# Reading a nanobody interface, swap by swap

The target is an archaeal HNH endonuclease.

Target sequence: MSISLKQLEKAIKKSYCRESCHYKFLWDDKSLPDSAGHCRVVSLIVNDYFGGDILYSNVKGNPKWDHYWNRLDNGKEVDFTMDQFPKNVKFVKFKIISRKDVLSSKRTQKGYRILKKRLFKIL

Starting nanobody, numbered sequentially along the chain: QVQLVETGGGLVQAGGSLRLSCATSGFIFSLYSVGWYRQAPGKERELVASINFNLITYYADSVKGRFTISRDNAKNTISLEMNSLKPDDTAVYYCNIREPSGGDDGNWGQGTQVTVSS

In silico complex, binder last:
Amino acid sequence: MSISLKQLEKAIKKSYCRESCHYKFLWDDKSLPDSAGHCRVVSLIVNDYFGGDILYSNVKGNPKWDHYWNRLDNGKEVDFTMDQFPKNVKFVKFKIISRKDVLSSKRTQKGYRILKKRLFKIL
Amino acid sequence: QVQLVETGGGLVQAGGSLRLSCATSGFIFSLYSVGWYRQAPGKERELVASINFNLITYYADSVKGRFTISRDNAKNTISLEMNSLKPDDTAVYYCNIREPSGGDDGNWGQGTQVTVSS
Repeated sequence: MSISLKQLEKAIKKSYCRESCHYKFLWDDKSLPDSAGHCRVVSLIVNDYFGGDILYSNVKGNPKWDHYWNRLDNGKEVDFTMDQFPKNVKFVKFKIISRKDVLSSKRTQKGYRILKKRLFKIL
Repeated sequence: QVQLVETGGGLVQAGGSLRLSCATSGFIFSLYSVGWYRQAPGKERELVASINFNLITYYADSVKGRFTISRDNAKNTISLEMNSLKPDDTAVYYCNIREPSGGDDGNWGQGTQVTVSS
């Protein structure tokens, strides 16, 4: 079964929940978009469907504010969770990061399992 | 070092108004969602209102239409205008930043007491 990037993004947006969010306080702040706290899990899911690289960076001026997104084999960057940031956000130079490293925390593993299960029901 | 200082609390009669202020320092204020919480004796701390970096707001159902949150990015301050106050609004009020990093969400000051008499 083949899906487009647009179809995947739409399905992911319907799949967000409190339990898939990396930090529950982000979900509970409804002034933030549902994508907030989901960049790790979304990067893994995009990688599942389209391969390529997972990219990692942090906000310039805040080394604890991590961000994860994707670069496909054709060089296209994909970031379905960019709306969690202000328009003027700047990032330090990105790195390529392995799936193993993204999945190193149990919090990420739990969120990934939950979002995948919900996504499967929609697709 | 992140610092958050709440002011503007006090004793007020039911139906009255107060304006809380939160002075912030030690971080890039314009990047964050910021919010007001309150904790009444014997209750858990609850989110009252928040305002994100795009000025999108959230209000708890218990305060909608009565409270207004605002931010001043030039002065690094957050305000909460509280109107039509009720005894149930009695609590210690805290401001907090909503940093999405993997850190602690517990940058809490001493708060400011709001007491609403009947």

Nothing here is measured in a lab: every structure and every outcome is a computed prediction.

## Mutant 1: N52Y and I56F

Q: Do N52Y and I56F together enhance binding to the target?

A: No, they sharply reduce predicted binding. In the starting binder, both CDR2 residues rest against target S31, and N52 also hydrogen-bonds to its backbone. The mutant cannot be placed reliably on the target. Two aromatic rings may crowd this small serine, though neither swap is tested alone. The starting design remains the running best.

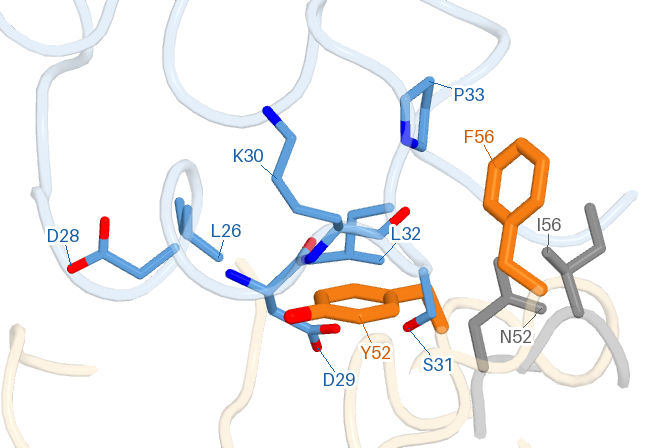
N52Y and I56F, overlaid on the earlier pose near target D29, K30 and S31, with old side chains gray, new ones orange and target residues blue. Throughout, dashed lines are the polar contacts of just the one model drawn; the text counts only contacts that most of the models share.

## Mutant 2: F53T

Q: Does F53T leave binding intact?

A: No, it is predicted to impair binding severely. The binder's F53, in CDR2, lies against target Q84, F85 and P86. With threonine, no dependable binding pose emerges. A short, polar side chain probably cannot cover the patch as a broad ring does, and F53 stays.

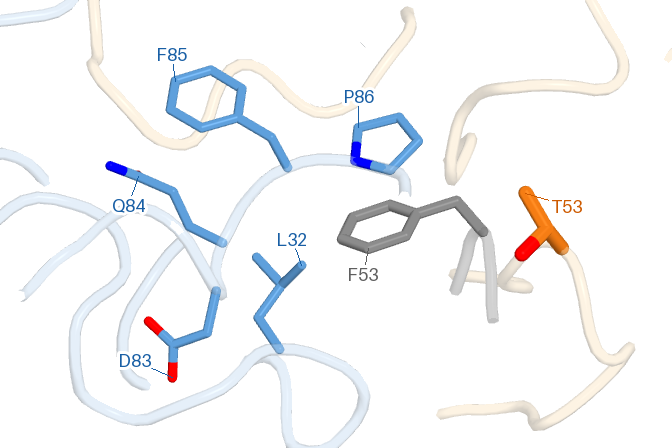
F53T beside target Q84, F85 and P86.

## Mutant 3: P100G

Q: Should I expect P100G to leave binding intact, or change it?

A: Change it, for the better, according to the prediction. Proline at this CDR3 position leans on target L26 and W65. Glycine gives up those contacts and makes a backbone hydrogen bond to target N62. Next door, binder E99 loses its own bond to N62 and settles against target L32. Removing proline's rigid ring may let the loop sit more comfortably. This mutant becomes the running best.

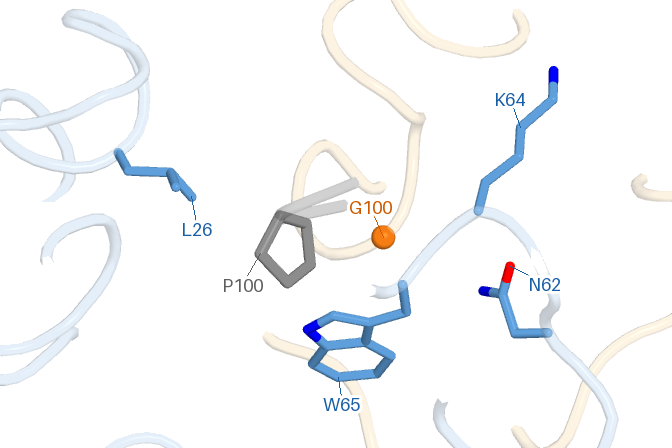
P100G with target L26, N62, K64 and W65.

## Mutant 4: R98V

Q: Does R98V enhance binding?

A: No, predicted binding falls steeply. The binder's R98, in CDR3, lies along target F25, and the valine mutant has no trustworthy pose. Arginine's long chain and flat, charged tip suit an aromatic neighbor, whereas valine probably falls short of it. R98 is kept.

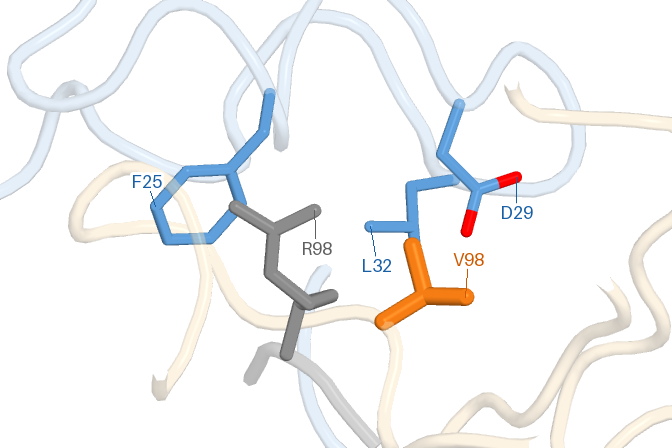
R98V overlaid on the earlier pose, near target F25, D29 and L32.

## Mutant 5: S50Y

Q: Does S50Y leave binding intact?

A: No, the prediction shows a large loss. The binder's S50, in CDR2, hydrogen-bonds to target D29 and S31. With tyrosine, the complex is no longer modelled with confidence. Tyrosine also has a hydroxyl, but carries it on a bulky ring, likely too far out to make the same bonds. The swap is dropped.

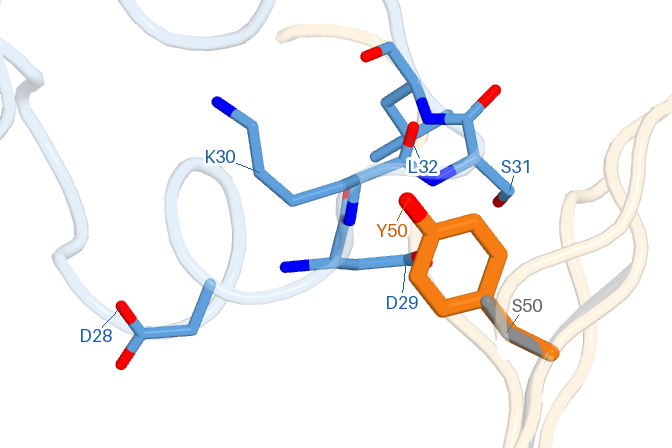
S50Y overlaid on the earlier pose, beside target D28 through L32.

## Mutant 6: S50G

Q: Should I expect S50G to leave binding intact, or change it?

A: Change it, much for the worse in the prediction. Glycine has no hydroxyl to offer target D29 and S31, and again no reliable pose appears. Since both a larger and a smaller residue fare badly, the site seems to need a hydrogen-bonding group at serine's reach. S50 stays.

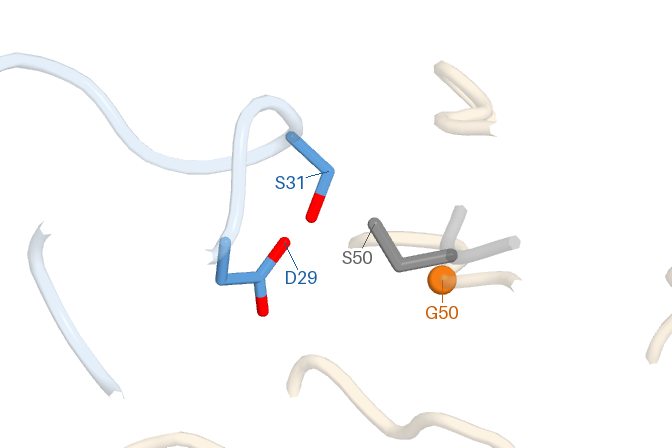
S50G with target D29 and S31.

## Mutant 7: T57L

Q: Does T57L enhance binding?

A: No, it greatly reduces predicted binding. Threonine and leucine alike only graze target S31 from this CDR2 position. The losses are over in CDR3, where binder E99 leaves target L32 and binder G100 loses its bond to target N62. The local contacts do not explain this distant effect. T57 is retained.

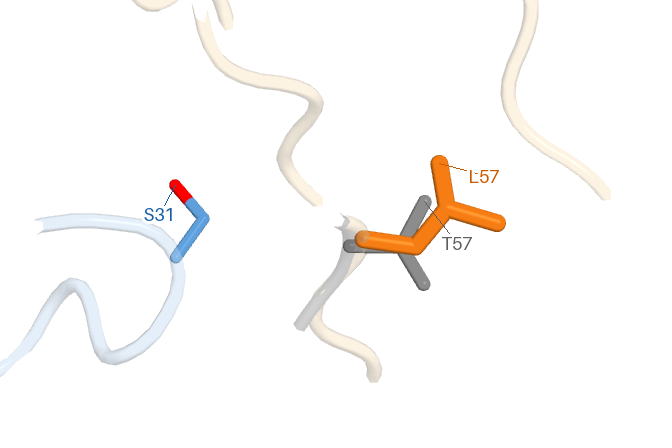
T57L near target S31.

## Mutant 8: I28T and L31M

Q: Do I28T and L31M leave binding intact?

A: Yes, and they improve the predicted binding. Both sit in CDR1. Binder position 28 makes no lasting contact before or after. In the running best, binder L31 meets target P86 and V89; methionine keeps both and also reaches target W65. A longer, flexible hydrophobic chain plausibly suits this patch, but the credit belongs to the pair. Both swaps join the running best.

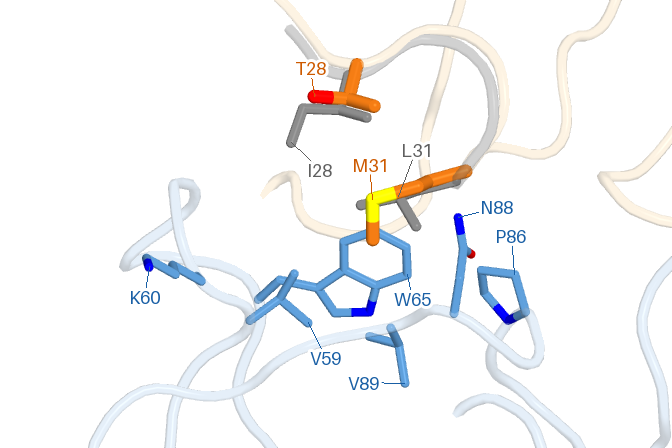
L31M and I28T, with target W65, P86 and V89.

## Mutant 9: S30G

Q: Should I expect S30G to leave binding intact, or change it?

A: Change it, with a large predicted drop. Neither serine nor glycine at this CDR1 position holds a contact with the target. Yet binder E99 parts from target L32, and binder G100's bond to target N62 disappears. Glycine may loosen CDR1 and unsettle the neighboring loop, but that is conjecture. S30 stays.

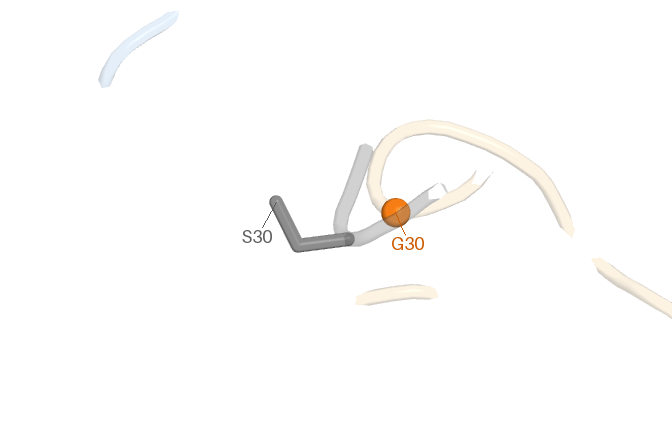
S30G, with no target residue close enough to draw.

## Mutant 10: F29L, E99L and S101F

Q: Do F29L, E99L and S101F together enhance binding?

A: Yes, they are predicted to enhance it. Binder position 29, in CDR1, stays off the target with either residue. In CDR3, position 101 goes from brushing target F25 and K64 to brushing N62 and K64. Binder L99 meets the same target residues as E99 did: L26, L32 and W65.

Leucine is a more natural partner for that hydrophobic trio than charged glutamate, though no mutant isolates this swap. The gain comes even as binder S33 loses its hydrogen bonds to target D29 and S31 and its contact with L32. All three swaps enter the running best.

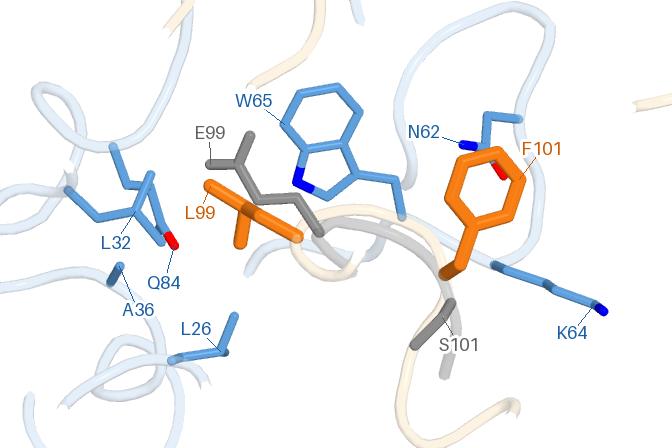
E99L and S101F, with target L26, L32, N62, K64 and W65.

## Mutant 11: Y32E

Q: Does Y32E leave binding intact?

A: No, it badly impairs predicted binding. The binder's Y32, in CDR1, hydrogen-bonds to target N62 and rests against W65, and glutamate does both too. Elsewhere, however, binder N52 slips off target S31, binder L99 leaves target L26, and binder G103 loses a backbone bond to target Y23. An aromatic ring probably supports this arrangement beside tryptophan better than a flexible acid. Y32 is kept.

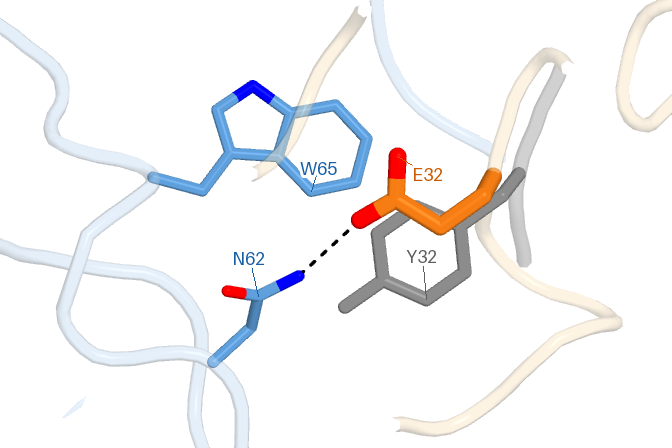
Y32E with target N62 and W65.

## Mutant 12: M31H, Y32W and L99T

Q: Should I expect M31H, Y32W and L99T to leave binding intact, or change it?

A: Change it, and the prediction is far worse. In the running best, binder M31 covers target P86 and V89, while binder Y32 and L99 share target W65. The mutant yields no convincing pose. Histidine and threonine bring polarity to hydrophobic sites, and tryptophan adds bulk while removing tyrosine's hydroxyl. Any of these could be responsible, and none is kept.

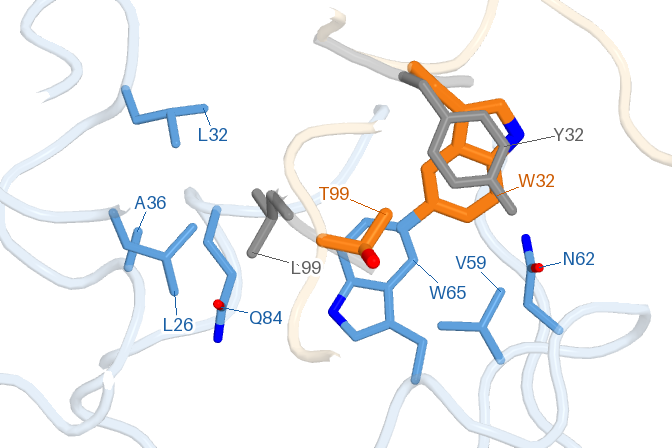
L99T and Y32W, with target L26, L32, N62 and W65.

## Mutant 13: G100L

Q: Does G100L enhance binding?

A: No, predicted binding is about the same. Leucine only skims target N62, losing glycine's backbone bond. Binder L99 also leaves target L32, and binder G103 loses its bond to target Y23. Meanwhile, binder S33 regains target D29, S31 and L32, which may compensate. So glycine is not essential, and the earlier gain here may owe more to removing proline. The running best keeps G100.

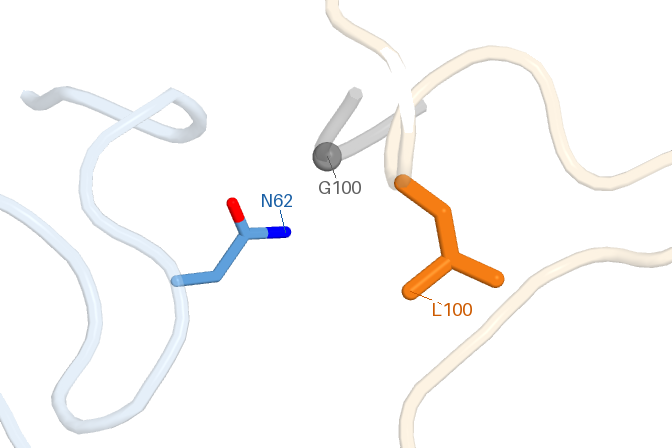
G100L near target N62, with the old binder overlaid on the new pose.

## Mutant 14: I51L and F101S

Q: Do I51L and F101S leave binding intact?

A: No, predicted binding suffers heavily. In CDR2, the binder's I51 has a faint contact with target S31 that leucine lacks. In CDR3, S101 forms new hydrogen bonds to target Q84 and the backbone of G37. But the pose shifts, with binder M31 leaving target P86 and V89, and binder L99 leaving target L26. The new polar bonds apparently do not repay the lost hydrophobic contacts. Both swaps are discarded.

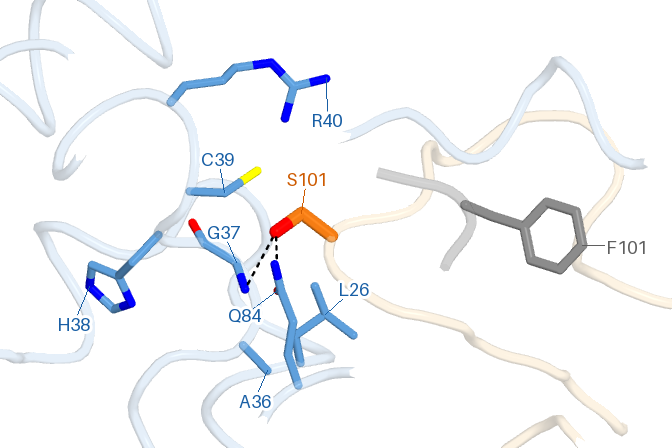
F101S near target G37 and Q84, with the old binder overlaid on the new pose.

## Mutant 15: G100P and G102S

Q: Should I expect G100P and G102S to leave binding intact, or change it?

A: Change it, for the worse, as modelled. In CDR3, proline trades the backbone bond to target N62 for contact with W65, while position 102 remains at the fringe of target Y23 and F25. Binder M31 gains target W65, and binder S33 bonds to target D29 and S31. However, binder Y32, I56 and L99 lose their links to target N62, S31 and L26, respectively. This fits the idea that proline constrains the loop unhelpfully, although G102S may contribute. Neither swap is kept.

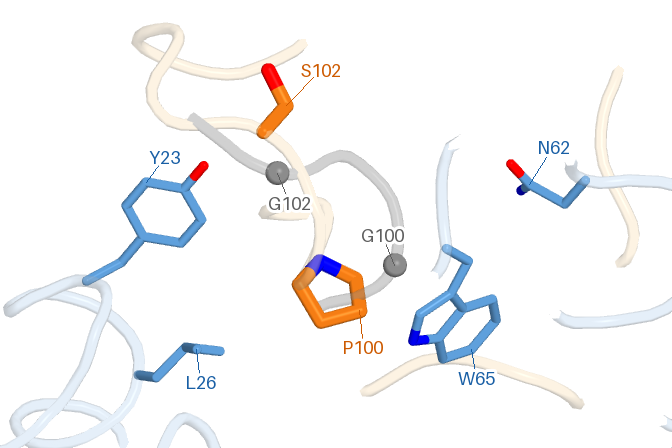
G100P and G102S, with target Y23, L26, N62 and W65.

## The overall best design

Mutant 10 is the overall best, carrying I28T, F29L, L31M, E99L, P100G and S101F. Its interface is modelled with confidence, and its predicted binding is far better than the starting nanobody's.

Final sequence: QVQLVETGGGLVQAGGSLRLSCATSGFTLSMYSVGWYRQAPGKERELVASINFNLITYYADSVKGRFTISRDNAKNTISLEMNSLKPDDTAVYYCNIRLGFGGDDGNWGQGTQVTVSS

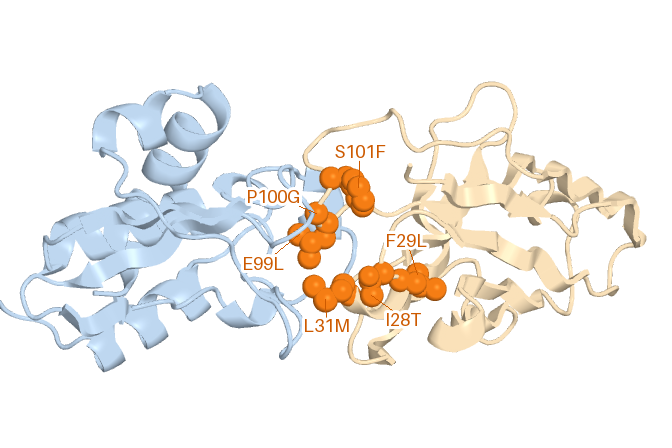
The final complex, with the target pale blue, the binder pale orange and side chains that differ from the start as orange spheres.

## What this target wants

The predictions favor hydrophobic cover for the target's nonpolar patches. The binder's F53 lies over target Q84, F85 and P86, its M31 meets target P86 and V89, and its L99 spans target L26, L32 and W65. The case for F53 is direct, while M31 and L99 arrived alongside other swaps. The predictions also favor tyrosine at binder position 32, by target N62 and W65, and arginine's long side chain at 98, against target F25.

Around target D29 to S31, they favor the small, hydrogen-bonding S50 and N52 on the binder, flanked by its L47, I56 and Y58. In CDR3, binder G100 and G103 make backbone bonds to target N62 and Y23, although leucine does about as well at 100.

The changes to avoid, on these predictions, are proline at binder position 100, tyrosine or glycine at 50, paired aromatics at 52 and 56, glutamate at 32, and short side chains at 53 or 98. Binder S30 and T57 also deserve caution: they have little or no contact with the target, yet the swap tried at each sharply lowers predicted binding.